Student: How does a nanobody grip a surface where greasy valines and leucines lie among charged side chains and exposed strand edges?

Tutor: It has to cover the hydrophobic patches while giving buried polar groups a partner. Our target is a Micromonosporaceae protein annotated as containing a histone acetyltransferase Rv0428c-like SH3 domain. All structures and outcomes here are computed, with no experimental confirmation.

Student: Both chains are numbered sequentially. The target is: MLGPQDVGHRVVVRRVVGVRDNRPLLTDALGTLTSITPTDLTIRTEAGQLTIARRSVVAAKRVPPPPQRRPGRG

The starting nanobody is: QVQLVETGGGLVQAGGSLRLSCAASGRTSSLILTAWFRQAPGTEREFVALISRNGNAFYADSVKGRFVISRDNDKNMAYLQMNSLKSEDTAIYYCGAEGDGGFFSGDNGIRLDYWGQGTQVTVSS

Predicted starting complex, target first:
Amino acid sequence: MLGPQDVGHRVVVRRVVGVRDNRPLLTDALGTLTSITPTDLTIRTEAGQLTIARRSVVAAKRVPPPPQRRPGRG
Amino acid sequence: QVQLVETGGGLVQAGGSLRLSCAASGRTSSLILTAWFRQAPGTEREFVALISRNGNAFYADSVKGRFVISRDNDKNMAYLQMNSLKSEDTAIYYCGAEGDGGFFSGDNGIRLDYWGQGTQVTVSS
């Protein structure tokens, strides 16, 4: 479970976004944790800022920084 | 490694209740969610309910309001309380669990790393 000490760190958050046709819909959101409250957390992803209800979360953790891009790799 | 064992299945009359249990053993600290699926003859296995490690629960529409999933972290147990049972609830019920290695799957679905053997639930009219 993420807490205030995780703000500013890169995280992945796996959450339920819905249940449709008797199937759960889960996604992973990857980005920097920018805020956390009792009800919500907010991460900055490559696609923009995403606010996630904490009750939708099934797992969350810090992740390492992305691998550095190397020149000349095709 | 994690093992899952379902118990509590049986024969019950329509309108009745039944409680299923899922006992987890092994490296259970890696589990992030536990789920129940069911499969009737001639059908695909379908989602029933899931509960996260911290107690957030989600249900298929067909069981919402009738079934309650819960967990006891101290005992490594998950439960499915099934109320107001109908004949269409007849199926083999499977407990499944996801470990913490399933991130970045790219799927919008659930990924269960571990499954139990199933327990039969039969609802008679």

Every swap is in the binder, beginning with I32F, F103L and N108Y. I32 touches target A59, F103 lies against target V12, R14, A59 and K61, and N108 pairs backbones with target L26. What happens?

Tutor: This candidate ranks far lower than the start. F32 keeps its contact, but L103 leaves target A59 and Y108 loses the backbone pairing, which may loosen CDR3.

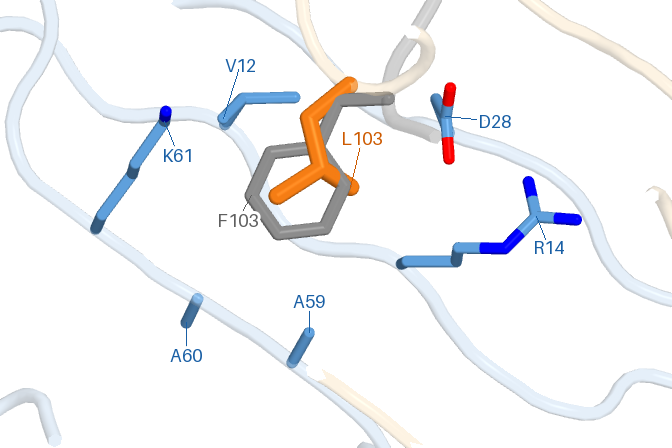
F103L near target V12, R14, A59 and K61, with the old side chain gray, the new orange and target residues blue. Dashes in these pictures mark polar contacts in a single prediction; the text goes by what most predictions agree on, which may be fewer bonds.

Student: What about Y59Q, E98Y and G109V? Y59 grazes target V19, E98 forms a salt bridge with target R14, and G109's backbone hydrogen-bonds to that arginine.

Tutor: They rank far lower. Q59 has no steady partner, Y98 packs and hydrogen-bonds to target R14, and V109 meets target R23 instead. Losing charge pairing and a backbone bond at the arginine probably hurts.

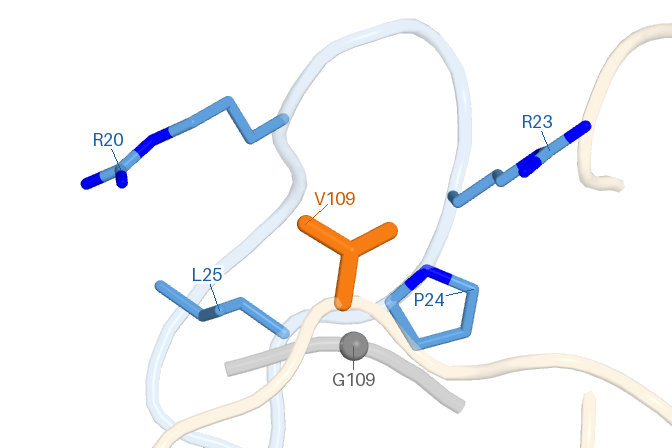
G109V beside target R23, P24 and L25.

Student: And F58L, G102T and G109D? F58 covers target V16 and S56, G102 brushes target D28, and G109 bonds to target R14.

Tutor: Again the ranking drops steeply. L58 trades target S56 for V19, T102 makes no lasting contact, and D109 forms no salt bridge. Being near an arginine seems insufficient for an acid.

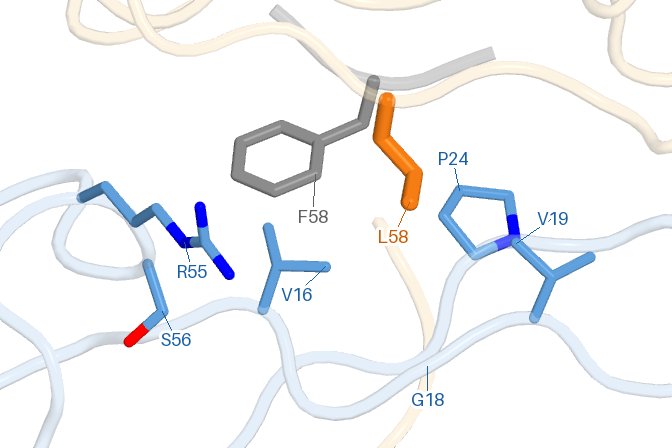
F58L among target V16, V19 and S56.

Student: Take L50A, S52R and F103V. L50 rests on target V16 and P24, S52 on target V58, and F103 on the patch around target V12.

Tutor: That ranks far lower, with no reliable placement. Shrinking hydrophobic side chains while crowding position 52 could explain it.

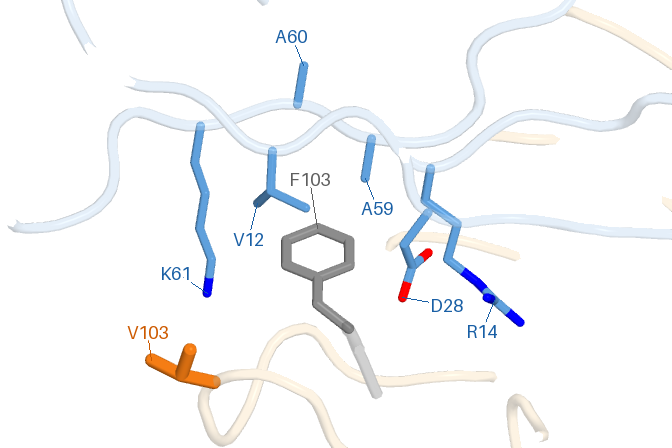
F103V laid onto the earlier pose, near target V12, R14 and K61.

Student: How about L33V, N54G, S105G and I110M? The old residues meet target V58, M1, D28 and P24 respectively, S105 through a backbone hydrogen bond.

Tutor: The candidate ranks lower. V33 holds on and M110 adds target L26, but G54 loses contact, and the backbone bonds at binder 105 and 109 disappear. Extra glycines may leave the loops too flexible.

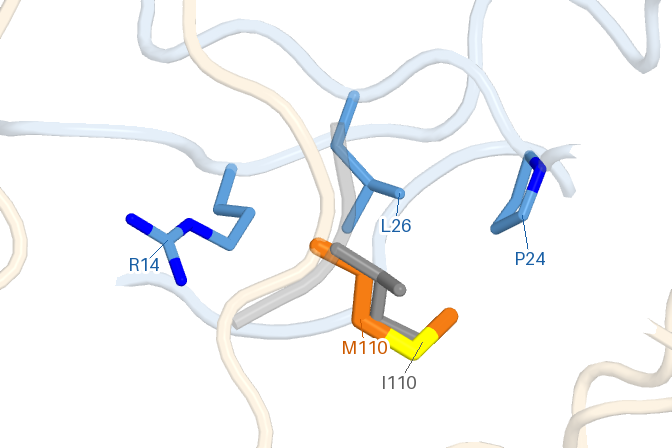
I110M beside target R14, P24 and L26.

Student: What of D107P, N108R and I110L? D107 skims target L26, N108 pairs with its backbone, and I110 sits on target P24.

Tutor: This one ranks higher and becomes the parent sequence, the basis for further swaps. P107 touches lightly, R108 keeps the pairing despite the like charge of target R14, and L110 spans target P24 and L26. Binder D100 gains a salt bridge to target K61, and G102 a backbone bond to target R14. Proline may steady the loop, though no swap is isolated.

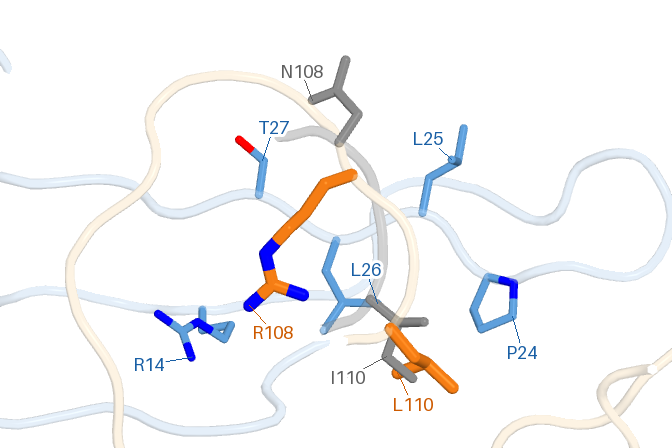
N108R and I110L near target R14, P24 and L26.

Student: Next come D100Y, G101T and R111K. D100 has that bridge to target K61, while G101 and R111 lie near target R14.

Tutor: They rank lower than the parent sequence. None of the new residues keeps a steady contact, and the lost bridge is a plausible cause.

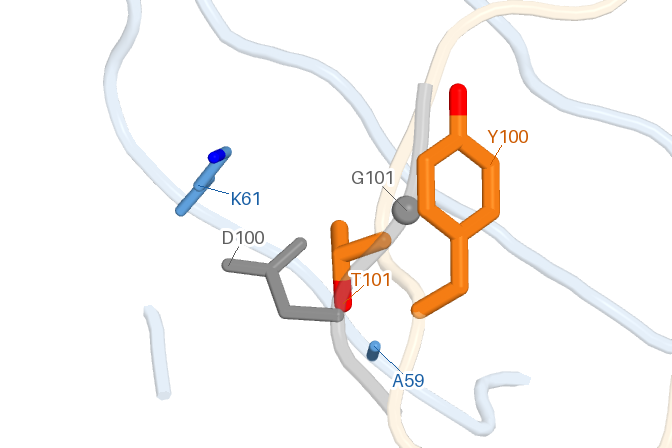
D100Y and G101T near target A59 and K61.

Student: And F58M, F103Y and G106W? F58 covers target V16 and S56, F103 now meets target V12, D28 and L30, and G106 grazes target L26 and T27.

Tutor: The ranking is much lower, and the pose is uncertain. Added bulk may distort CDR3, but there are no dependable contacts to check.

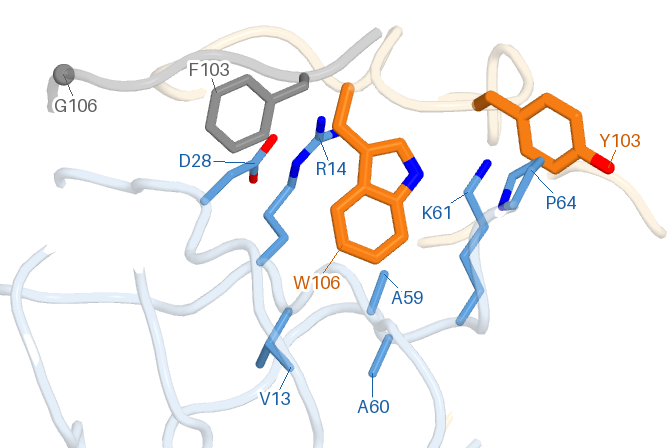
F103Y and G106W laid onto the earlier pose, near target R14, D28 and K61.

Student: Consider I32P, S52M and F104Y. I32 touches target R14 and A59, and S52 target V58. F104 lies across target R14 and L26 to D28, pairing backbones with the last.

Tutor: Together they rank far lower. The binder shifts, with P32 on target V58, M52 on target S56, and Y104 losing the pairing. Binder N56 gives up backbone bonds to target R54 and V57, perhaps displaced by the methionine.

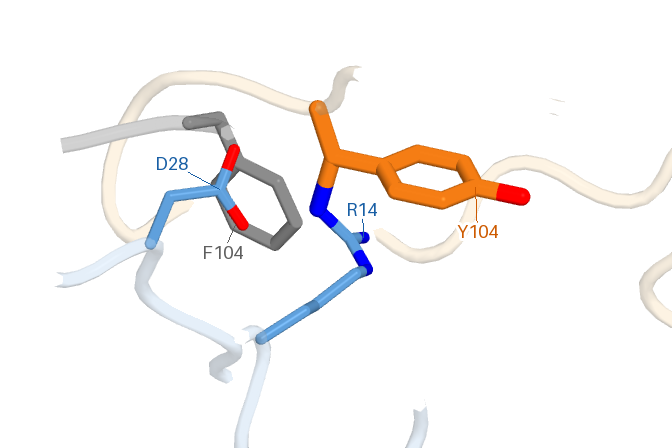
F104Y near target R14 and D28, with the old binder laid onto the new pose.

Student: What about F104V, P107V and L110Y? F104 lines that same strand, P107 skims target L25 to T27, and L110 covers target P24 and L26.

Tutor: This candidate also ranks much lower. V107 and Y110 keep similar contacts, but V104 retains only a backbone bond to target D28. Valine probably gives up the ring's packing without offering anything in exchange.

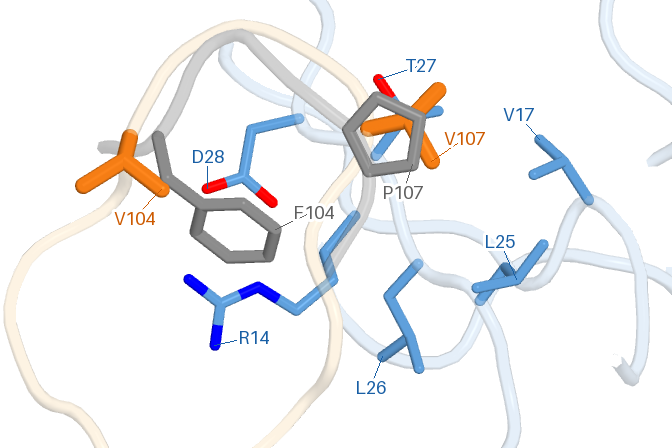
F104V and P107V along target R14 and L25 to D28.

Student: How do S52K, D100G and S105Y fare? S52 touches target V58, D100 bridges to target K61, and S105 has a backbone bond to target T27.

Tutor: They rank far lower, with no trustworthy pose. Every long residue tried at 52 accompanies a steep drop, suggesting little room, though the acid at 100 is gone too.

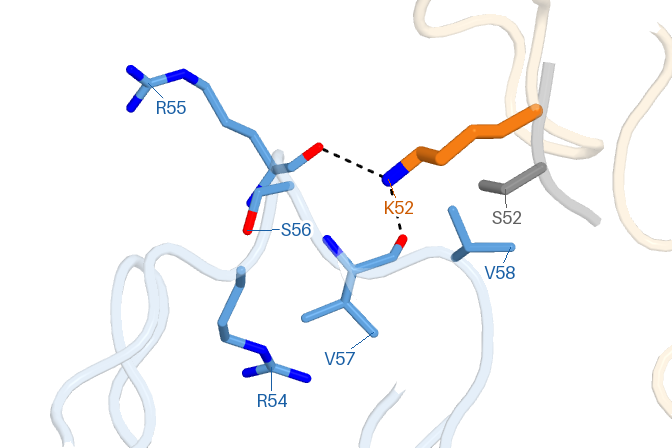
S52K beside target R54 to V58.

Student: Now F103I, F104D, S105L and G109P. F103 meets target V12, D28 and L30, F104 spans target R14 and L26 to D28, S105 bonds to target T27, and G109 brushes target P24 and L25. What follows?

Tutor: The candidate ranks higher and is the new parent sequence, although binder D100 loses its bridge. D104 forms a salt bridge with target R14 and backbone bonds with T27 and D28, despite the latter's like charge. I103 keeps target V12 and D28, L105 adds packing on target D28, and P109 rests on target R23 and L25. Charge pairing may replace the ring's packing, while proline may shape the loop as valine and aspartate could not.

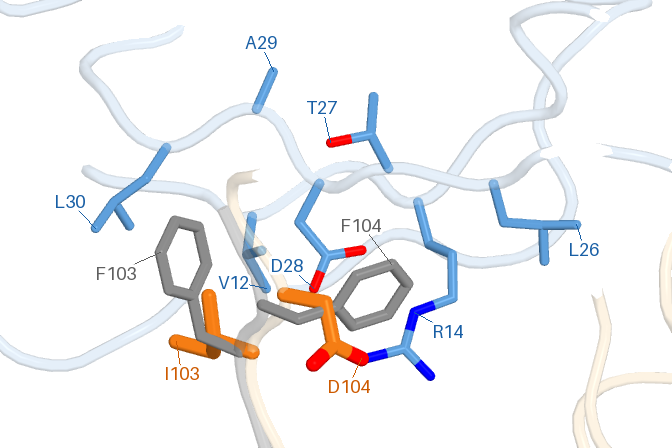
F104D and F103I among target V12, R14, T27 and D28.

Student: And S52A, G99M and G106R? S52 touches target V58, G99 grazes target R14, and G106 grazes target L26 and T27.

Tutor: These rank higher and are carried forward. Their own contacts hardly change, so they don't explain the gain. Elsewhere, binder N54 bonds to the backbone of target V57, D100 regains target K61, and P107 reaches target V17, hinting at better-seated loops.

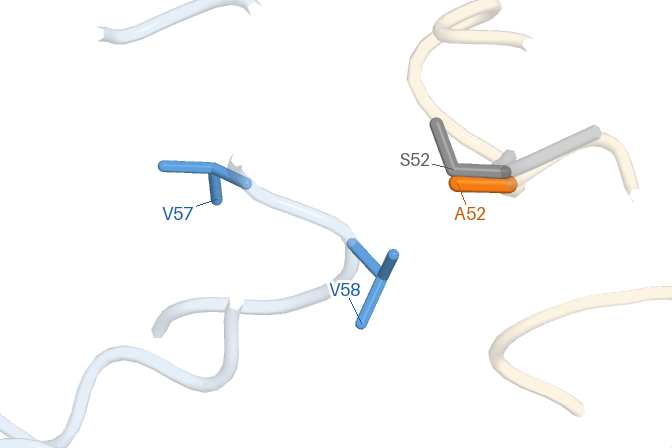
S52A beside target V57 and V58.

Student: What about L33E, N54L, N56I and L105M? L33 sits on target V58, both asparagines hydrogen-bond to target backbone within R54 to V57, and L105 contacts target T27 and D28.

Tutor: The ranking falls far lower. L54 and I56 pack on target M1 and R55 but lack the amides for those bonds, a likely cost. M105 loses its packing. E33 gains a salt bridge to target R14 as binder D104 loses its own, so the acids may compete.

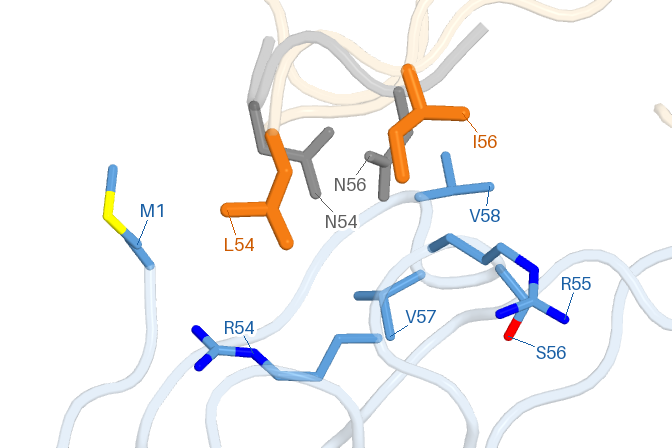
N56I and N54L near target M1 and R54 to V58.

Student: Take N56S, I103G and L110K. N56 bonds to the backbone of target R54, R55 and V57, I103 covers target V12 and D28, and L110 lies on target R23, P24 and L26.

Tutor: That ranks much lower, without a credible placement. Serine may be too short, glycine offers no side chain, and lysine brings charge to a greasy patch beside an arginine.

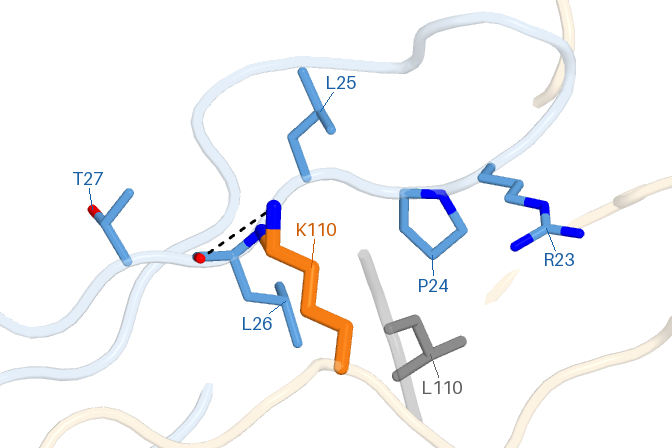
L110K near target R23, P24 and L26.

Student: And I103N, R108L and L110N? I103 and L110 cover those same patches, while R108 packs and pairs backbones with target L26.

Tutor: They too rank far lower, and no pose is convincing. Polar amides probably suit the hydrophobic patches poorly, though R108L may contribute.

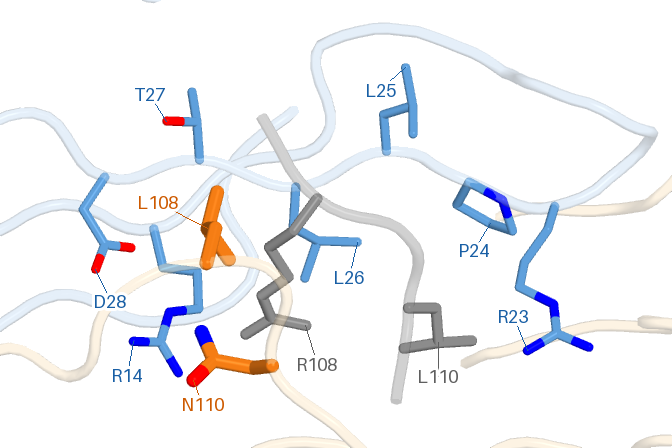
R108L and L110N laid onto the earlier pose, near target R14, P24 and L26.

Student: Which design is best overall?

Tutor: The parent sequence completed by S52A, G99M and G106R ranks far higher than the start, with a confidently predicted interface: QVQLVETGGGLVQAGGSLRLSCAASGRTSSLILTAWFRQAPGTEREFVALIARNGNAFYADSVKGRFVISRDNDKNMAYLQMNSLKSEDTAIYYCGAEMDGGIDLRPRPLRLDYWGQGTQVTVSS

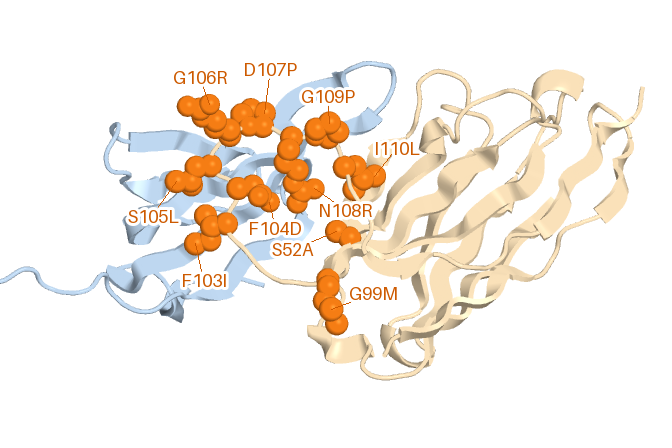
The final complex, with the target pale blue, the binder pale orange and side chains that differ from the start as orange spheres.

Student: So what does this target want?

Tutor: The predictions favor a CDR3 whose backbone bonds along target P24 to D28, with prolines at binder 107 and 109 and arginine at 108. They favor acids at binder 98 and 104 for target R14, and at 100 for target K61. Hydrophobic cover comes from I103 on target V12, L110 on target P24 and L26, and F58 on target V16. CDR2 seems to need a small residue at 52 and asparagines at 54 and 56 for the target's backbone.

They argue against long side chains at 52, glycine or polar groups at 103, polar groups at 110, and trading backbone hydrogen bonds for packing. Since the swaps come in groups, each preference remains an inference.